Antibody Fv variants against a bacterial DUF4019 domain-containing protein

The starting design is an antibody Fv that sits across a loop and the neighbouring strands of a bacterial DUF4019 domain-containing protein, with a helix at one edge of its footprint.

Target: MPGCLSVTVAILLLGSLSPVDASQAKEAAAVKAALRWLKLVDDGNYGESWQSASAYFKSVIDNDRWQQIISGVRWPLGTVLNRTQSSTTYATELPGAPDGEYVVIQFDTSFENKRLGIETVTPMKDPDGVWRVSGYFIK

Starting design: VH: QVQLVQSGAEVKKPGASVKVSCKGSGYTSLVGTVHWVRQAPGQRLEWIGEIDVFDLGTKYNQKFKGRVTLTVDISASTAYMELSSLRSEDTAVYYCARTLGMGLLDIWGQGTLVTVSS VL: DVVMTQSPLSLPVTPGEPASISCRSSQSLRLAKNLNYLNWYLQKPGQSPQLLIYGADTRDSGVPDRFSGSGSGTDFTLKISRVEAEDVGVYYCMQTRKKPYTFGQGTKVEIK

Co-folded model of the target and the binder:
């Protein structure tokens, strides 16, 4: 009987993850992917930002078109002065996108030429299990 | 100009089927998600369903469960909506529309009138 | 299903005057802090719907700045600061937060 109690305690301490804890782990992985991707965009490495994006992202826009769009959006804004994560939301359905695993991340972002910007970055879990950006939008 | 071009008007009897086509014109290939929306005379717009061109996944409004089939022929840049077991209540203008995200239907076809009468 | 309710359903206006259209949803359309899945369309007589406003408050490219959207959660408003003859038609709000996507009843704007 002692070994049964010891195993039960160890399992509870080591393997107890709730669905909420698992979602928070996915959100953390997605935030890390978003921040790595944003560094590419902030540094003007737009071709690399396309290369590191999700398979879905690449399927809806080619690299040259992406570089034209994103440079037109980011160039007038100037450099990032401050970026603060303001929300994260795990979702399995998004409008106009295939079903999957997504994290919608919003940042309150100040740019040189836009004091009150809101960036929405949406990583998705690619087929290989890696989180990659599938959407980017600035208000 | 980029647009979606739909097949012409159809007159059908109750119990028949109709298949409406929606082809990308100009530089538009079908990408993203293609949606189908209808409007009966004097009524609001009604979402029928969607097909995602990336994985060919479909979602249907349960109101049409079992009667609607959405498909895409990628090589022809053409989406199709087939509606079976037609009723007089299915008389409407049927639209296709495209979104690249957020459910914004930014490009619409011209509409296809389907009339169901005895 | 999410029920979308517009008011008024009929809106006769004098050219140059403002117009305001209300849209309410039976469920919150907010996914994240500043992200609402509410879009506005105009269907001019004899035409397909055209996108005006997306994300509750963002004008589509080429939409005149006399159109503005506002609101969050369940209550949304479309405003036209000065109605022009070309603005005649039926205005629809549409939610894309939950499937099936649903539209409001429409608001017919016409010149009186």
């Amino acid at each position: 009987m002692p070994g049964c109690l010891s195993v039960t305690v160890a399992i509870l301490l080591l393997g107890s993850l709730s669905p909420v804890d698992a979602s928070q782990a996915k959100e953390a992985a997605a935030v890390k992917a978003a921040l790595r991707w944003l560094k590419l965009v902030d540094d003007g490495n737009y071709g690399e930002s396309w290369q590191s994006a999700s398979a879905y992202f690449k399927s809806v826009i080619d690299n040259d078109r992406w570089q034209q769009i994103i440079s037109g959006v980011r160039w007038p804004l100037g450099t990032v002065l401050n970026r603060t994560q303001s929300s994260t939301t795990y979702a399995t359905e998004l409008p106009g996108a295939p079903d999957g695993e997504y994290v919608v991340i919003q940042f309150d972002t100040s740019f040189e030429n836009k004091r009150l910007g809101i960036e929405t970055v949406t990583p998705m879990k690619d087929p290989d299990g890696v989180w990659r950006v599938s959407g980017y939008f600035i208000k | 100009q980029v647009q979606l071009v739909q097949s012409g008007a159809e007159v059908k009897k109750p119990g028949a089927s109709v298949k409406v086509s929606c082809k990308g014109s100009g530089y538009t290939s079908l990408v993203g998600t293609v949606h189908w929306v209808r409007q009966a005379p004097g009524q609001r717009l009604e979402w029928i369903g969607e097909i995602d061109v990336f994985d060919l996944g479909t979602k249907y409004n349960q109101k049409f469960k079992g009667r609607v089939t959405l498909t895409v022929d990628i090589s022809a840049s053409t989406a199709y909506m087939e509606l079976s077991s037609l009723r007089s209540e299915d008389t409407a203008v049927y639209y296709c529309a495209r979104t690249l995200g957020m459910g914004l239907l930014d490009i619409w076809g011209q509409g296809t009138l389907v009339t169901v009468s005895s | 299903d999410v029920v979308m309710t517009q008011s008024p359903l009929s809106l006769p206006v004098t050219p140059g005057e403002p117009a305001s259209i209300s849209c309410r949803s039976s469920q919150s359309l907010r996914l994240a802090k500043n992200l609402n899945y509410l879009n506005w369309y105009l269907q001019k007589p004899g035409q397909s719907p055209q996108l005006l406003i997306y994300g509750a408050d963002t004008r589509d490219s080429g939409v005149p700045d006399r159109f503005s959207g506002s609101g969050s959660g369940t209550d949304f408003t479309l405003k036209i600061s000065r109605v022009e003859a070309e603005d005649v038609g039926v205005y629809y709000c549409m939610q894309t937060r939950k499937k099936p996507y649903t539209f409001g009843q429409g608001t017919k704007v016409e010149i009186k």

Numbering runs sequentially along each chain. VL Y37, T96 and Y101 gather around target P95, VH T33 hydrogen-bonds to the backbone of target G96, and VH K59 pairs with target E93 and D99. VH F54 rests on the helix, while CDR-L1 lies along the strands. All structures and binding outcomes here are computed predictions, with no experimental measurements behind them.

1. If the binder takes on VH V31Q/F54G, its engagement with the target will likely be severely impaired. In the starting design, VH V31 only grazes target S59, while VH F54 lies against target A55, Y56 and S59. The variant cannot be placed reliably. Stripping away the side chain that covers the helix is a plausible cause, though the swaps are not separated.

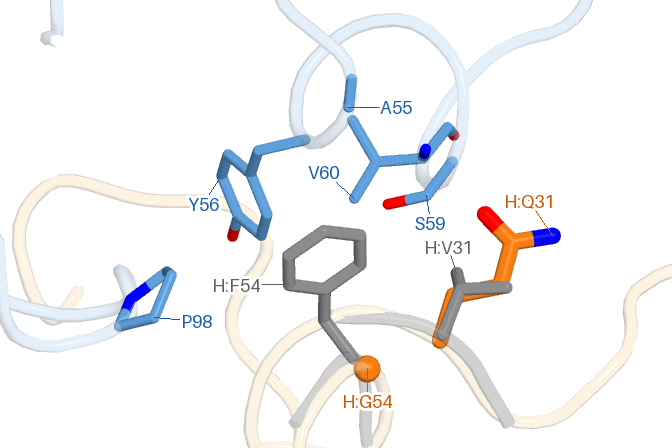
VH V31Q/F54G laid onto the earlier pose, with old side chains gray, new ones orange and target A55, Y56, S59, V60 and P98 blue. Dashes in these pictures mark polar contacts in a single prediction; the text goes by what most predictions agree on, which may be fewer bonds.

2. The combined VH M102F and VL D57W swaps are predicted to reduce affinity sharply. Beforehand, VH M102 hydrogen-bonds to target P95, backbone to backbone, and VL D57 forms a salt bridge with target K139. No dependable pose emerges afterwards. Tryptophan cannot keep that charge pair, and either aromatic group may crowd the interface.

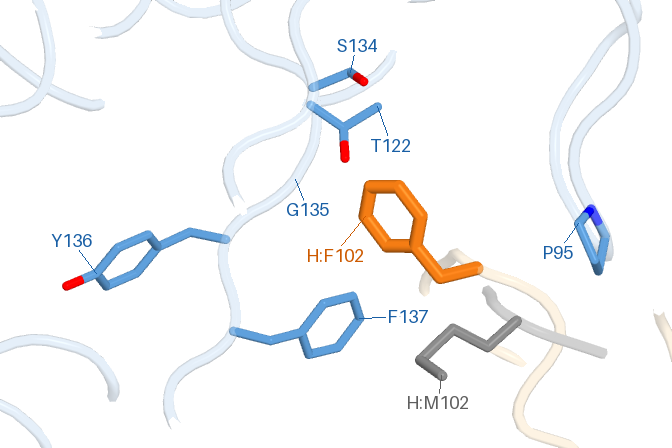
VH M102F beside target P95, T122, S134, G135, Y136 and F137.

3. The VL L35A mutant is expected to bind far less avidly than the best design so far, still the starting one. The leucine merely brushes target V104 and Q106, yet the alanine variant has no convincing pose. Such light contact does not explain the loss; perhaps leucine supports the shape of CDR-L1.

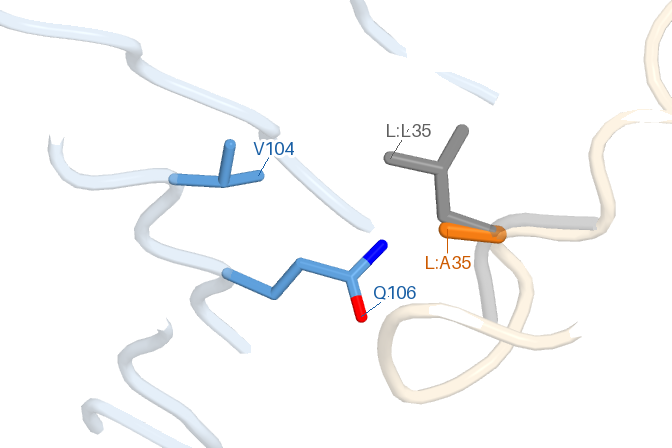
VL L35A laid onto the earlier pose, near target V104 and Q106.

4. With VH F54L/G103S, predicted affinity falls steeply. VH F54 covers target A55, Y56 and S59, and VH G103 skims target P95 and G96, but the variant's placement is uncertain. Leucine retains hydrophobic character, whereas serine adds a side chain where CDR-H3 may need glycine's compactness or flexibility. This trial alone cannot apportion the loss.

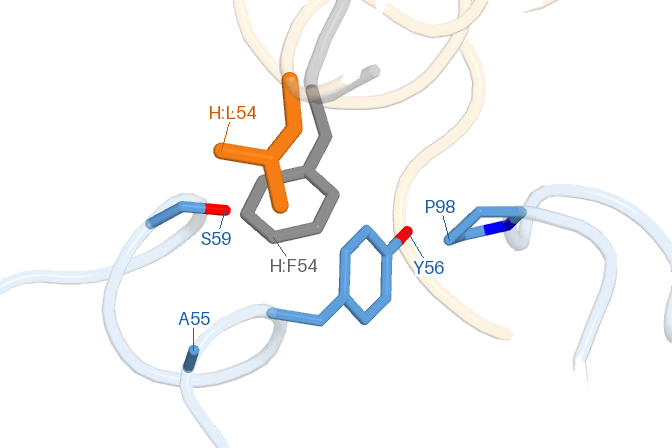
VH F54L beside target A55, Y56, S59 and P98.

5. If the binder takes on VL N34H, its engagement is predicted to be enhanced. Histidine keeps the asparagine's contact with target I118 and backbone hydrogen bond to target K139, and adds a backbone hydrogen bond to target Q106. VL K33 loses its salt bridge to target D108, so better seating along the strands may outweigh that pairing. The swap is carried forward.

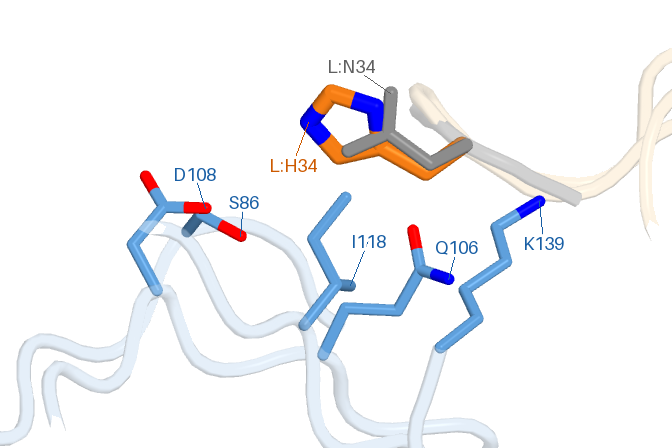
VL N34H among target S86, Q106, D108, I118 and K139.

6. The VH D52I swap greatly enhances computed affinity. Aspartate lies against target P98; isoleucine reaches target A97 as well, although VH T99 eases away from target G96. The likely benefit is removal of a carboxylate from a nonpolar patch next to the acidic target D99. The swap is kept.

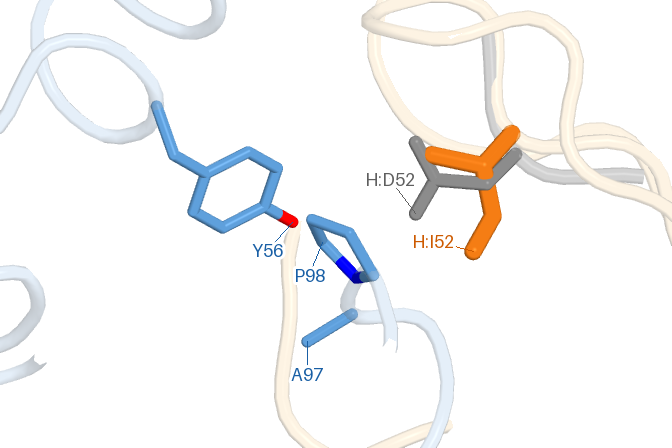
VH D52I beside target Y56, A97 and P98.

7. The mutant with VH V31Y and VL Y37K is expected to bind much less avidly than the best design so far. VH V31 lightly touches target S59 and V60, and VL Y37 presses on target P95; the variant has no trustworthy pose. A charge beside the proline or extra bulk beside the helix could be responsible.

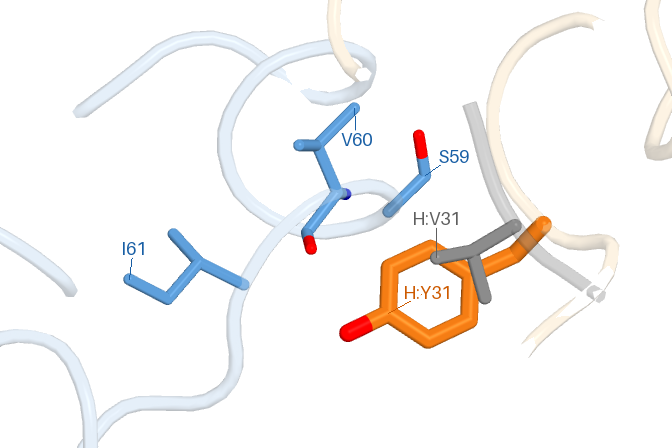
VH V31Y laid onto the earlier pose, near target S59, V60 and I61.

8. With VL L31N/T96W, modelled affinity drops heavily. Before the swaps, VL L31 rests on target T89 and makes a backbone hydrogen bond to it, while VL T96 sits against target P95. The new complex is too uncertain to read. Tryptophan may overfill the space around the proline, and asparagine gives up hydrophobic surface.

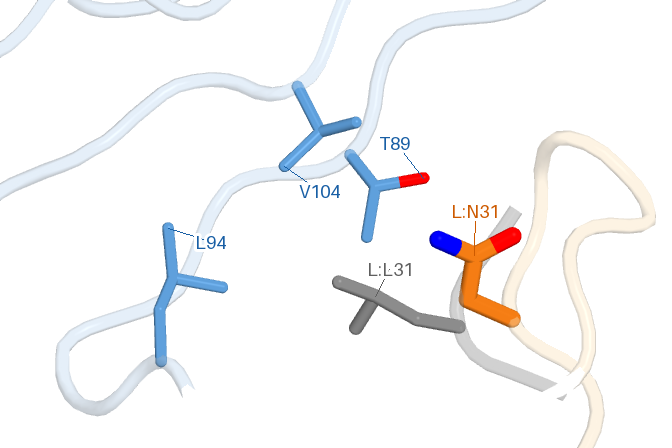
VL L31N laid onto the earlier pose, near target T89, L94 and V104.

9. If the binder takes on VH T99E and VL Y37L, its engagement is expected to improve. VL L37 still meets target P95, so an aromatic ring appears unnecessary there. VH E99 grazes target P95 and G96, where threonine grazed only the latter. Elsewhere, VH I52 reaches target G96, VL L31 shifts its packing from target T89 to L94, and VL K33 gains a backbone hydrogen bond to target S87, while VH G103 loses its backbone bond to target P95. The gain may reflect this broader resettling, and neither swap can take sole credit. Both are carried forward.

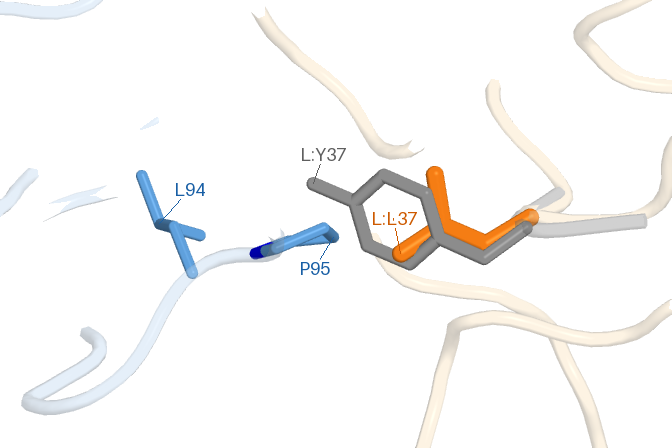
VL Y37L beside target L94 and P95.

10. The VL G55D/K99Q swaps reduce predicted affinity. VL D55 turns a faint contact with target K139 into packing and a salt bridge, while VL Q99 loses the lysine's slight touch on target L94. VH K59 also loses its salt bridge to target E93, and VL L31 comes off target L94. These losses along the loop may cost more than the new charge pair returns, and the swaps are dropped.

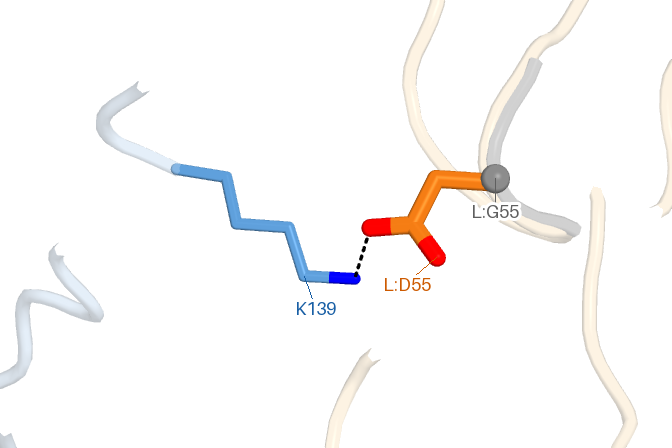
VL G55D beside target K139.

11. The VH V34I mutant is expected to bind about as well as the best design so far. Neither side chain makes lasting contact with the target, which fits a conservative change having little effect. Valine stays.

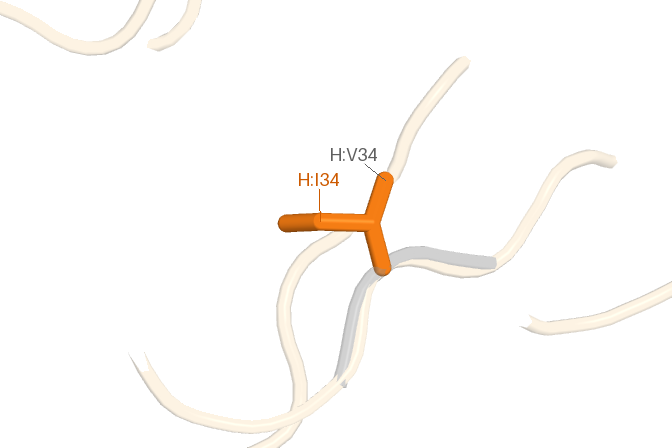
VH V34I, with the old binder laid onto the new pose and no target residue near enough to draw.

12. With VH G101E/L104G, predicted affinity rises. Neither original residue holds a steady contact. VH E101 now lies against target L94, A97 and S134, hydrogen-bonding to that serine and to the backbone of target G135, while VH G104 stays clear. VH V31 settles onto target V60 and VH E99 onto target P95 and G96; VH I52 leaves target G96, and VL L31 leaves target L94 and V104. Glutamate's reach to the strand's hydrogen-bond donors is an appealing explanation, but glycine may also help the loop adjust. Both swaps are kept.

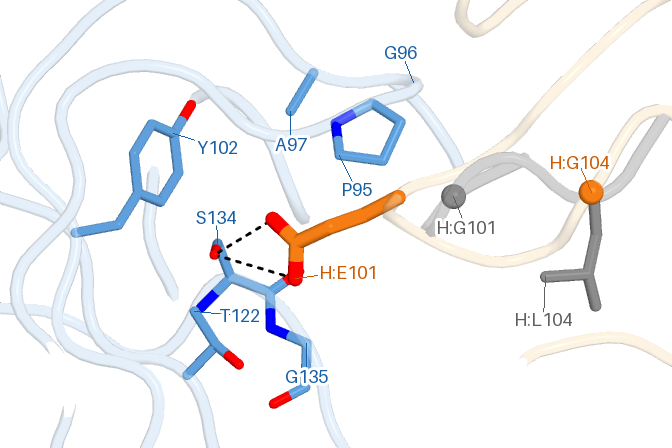
VH G101E/L104G near target P95, G96, A97, Y102, T122, S134 and G135.

13. If the binder takes on VH Y27K, its engagement is predicted to be roughly preserved. Tyrosine leans on target R65, whereas lysine finds no steady partner, suggesting that this contact contributes little. Tyrosine stays.

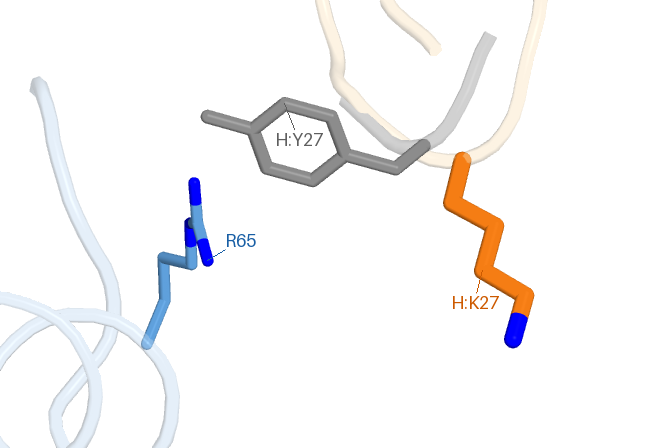
VH Y27K near target R65.

14. The VH I52S swap is about neutral with respect to computed affinity. Serine still meets target P98, while VH E101 gains contact with target T122 and loses its hydrogen bond to the target G135 backbone. Since a small polar residue serves as well as isoleucine, the gain in trial 6 probably owes more to losing the charge than to adding hydrophobic bulk. Isoleucine stays.

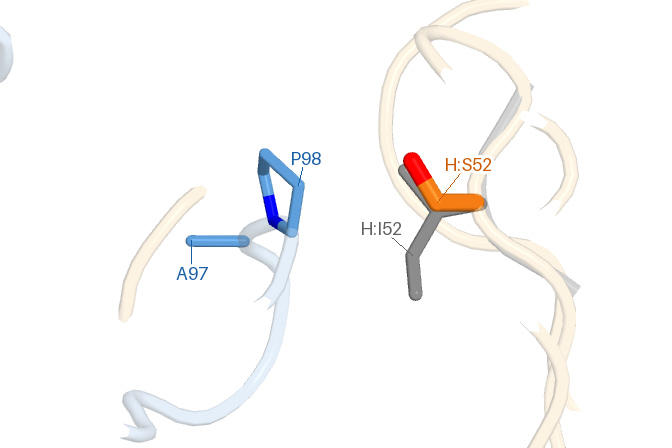
VH I52S beside target A97 and P98.

15. The VH Y27D/F54L mutant is expected to bind much as the best design so far does. VH D27 gives up target R65, VH L54 keeps target Y56 and S59 but not A55, and VH E101 picks up target T122. Tolerance of leucine here points to VH G103S as the likelier problem in trial 4, although the surrounding design has since changed. Neither swap is kept.

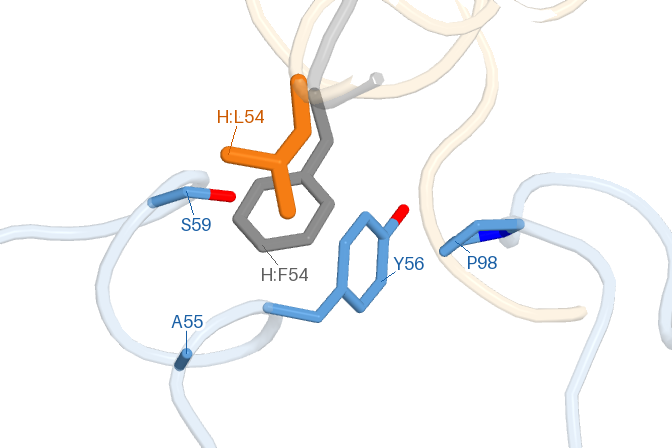
VH F54L near target A55, Y56, S59 and P98.

The best design overall comes from trial 12 and carries VH D52I/T99E/G101E/L104G and VL N34H/Y37L. It is predicted to bind far better than the start, with a confidently modelled interface.

Final design: VH: QVQLVQSGAEVKKPGASVKVSCKGSGYTSLVGTVHWVRQAPGQRLEWIGEIIVFDLGTKYNQKFKGRVTLTVDISASTAYMELSSLRSEDTAVYYCARELEMGGLDIWGQGTLVTVSS VL: DVVMTQSPLSLPVTPGEPASISCRSSQSLRLAKHLNLLNWYLQKPGQSPQLLIYGADTRDSGVPDRFSGSGSGTDFTLKISRVEAEDVGVYYCMQTRKKPYTFGQGTKVEIK

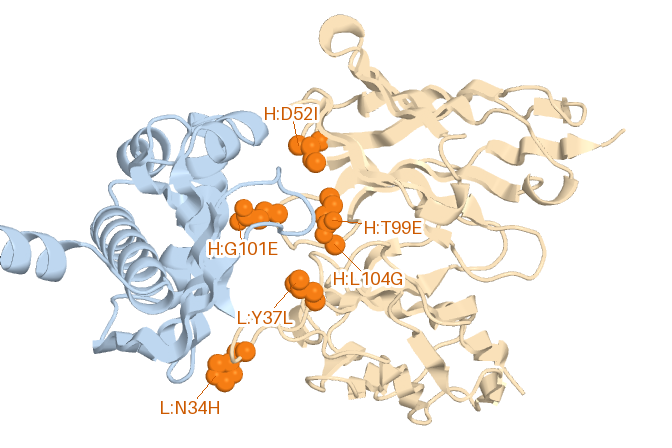
The final complex, with the target pale blue, the binder pale orange and side chains that differ from the start as orange spheres.

The predictions favor a binder that wraps the target loop from E93 to D99. VL L37, VL T96 and VH M102 surround target P95 with uncharged side chains, VH T33 and E99 hydrogen-bond to the target G96 backbone, and VH K59 supplies a positive charge for the loop's acidic ends. VH position 52 suits a neutral residue against target P98. Glutamate at VH 101, tested only alongside glycine at VH 104, extends the interface to target S134 and G135.

On the flanks, the predictions favor phenylalanine or leucine at VH 54 against the helix, and histidine at VL 34 and leucine at VL 35 along the strands, with VL D57 paired to target K139. VH 27 tolerates either charge. They argue against aspartate at VH 52 and alanine at VL 35. Less certainly, because these swaps come in pairs, they discourage removing the VH 54 side chain, adding one at VH 103, placing lysine or extra aromatic bulk against target P95, and gaining a salt bridge elsewhere at the expense of contacts with the target loop.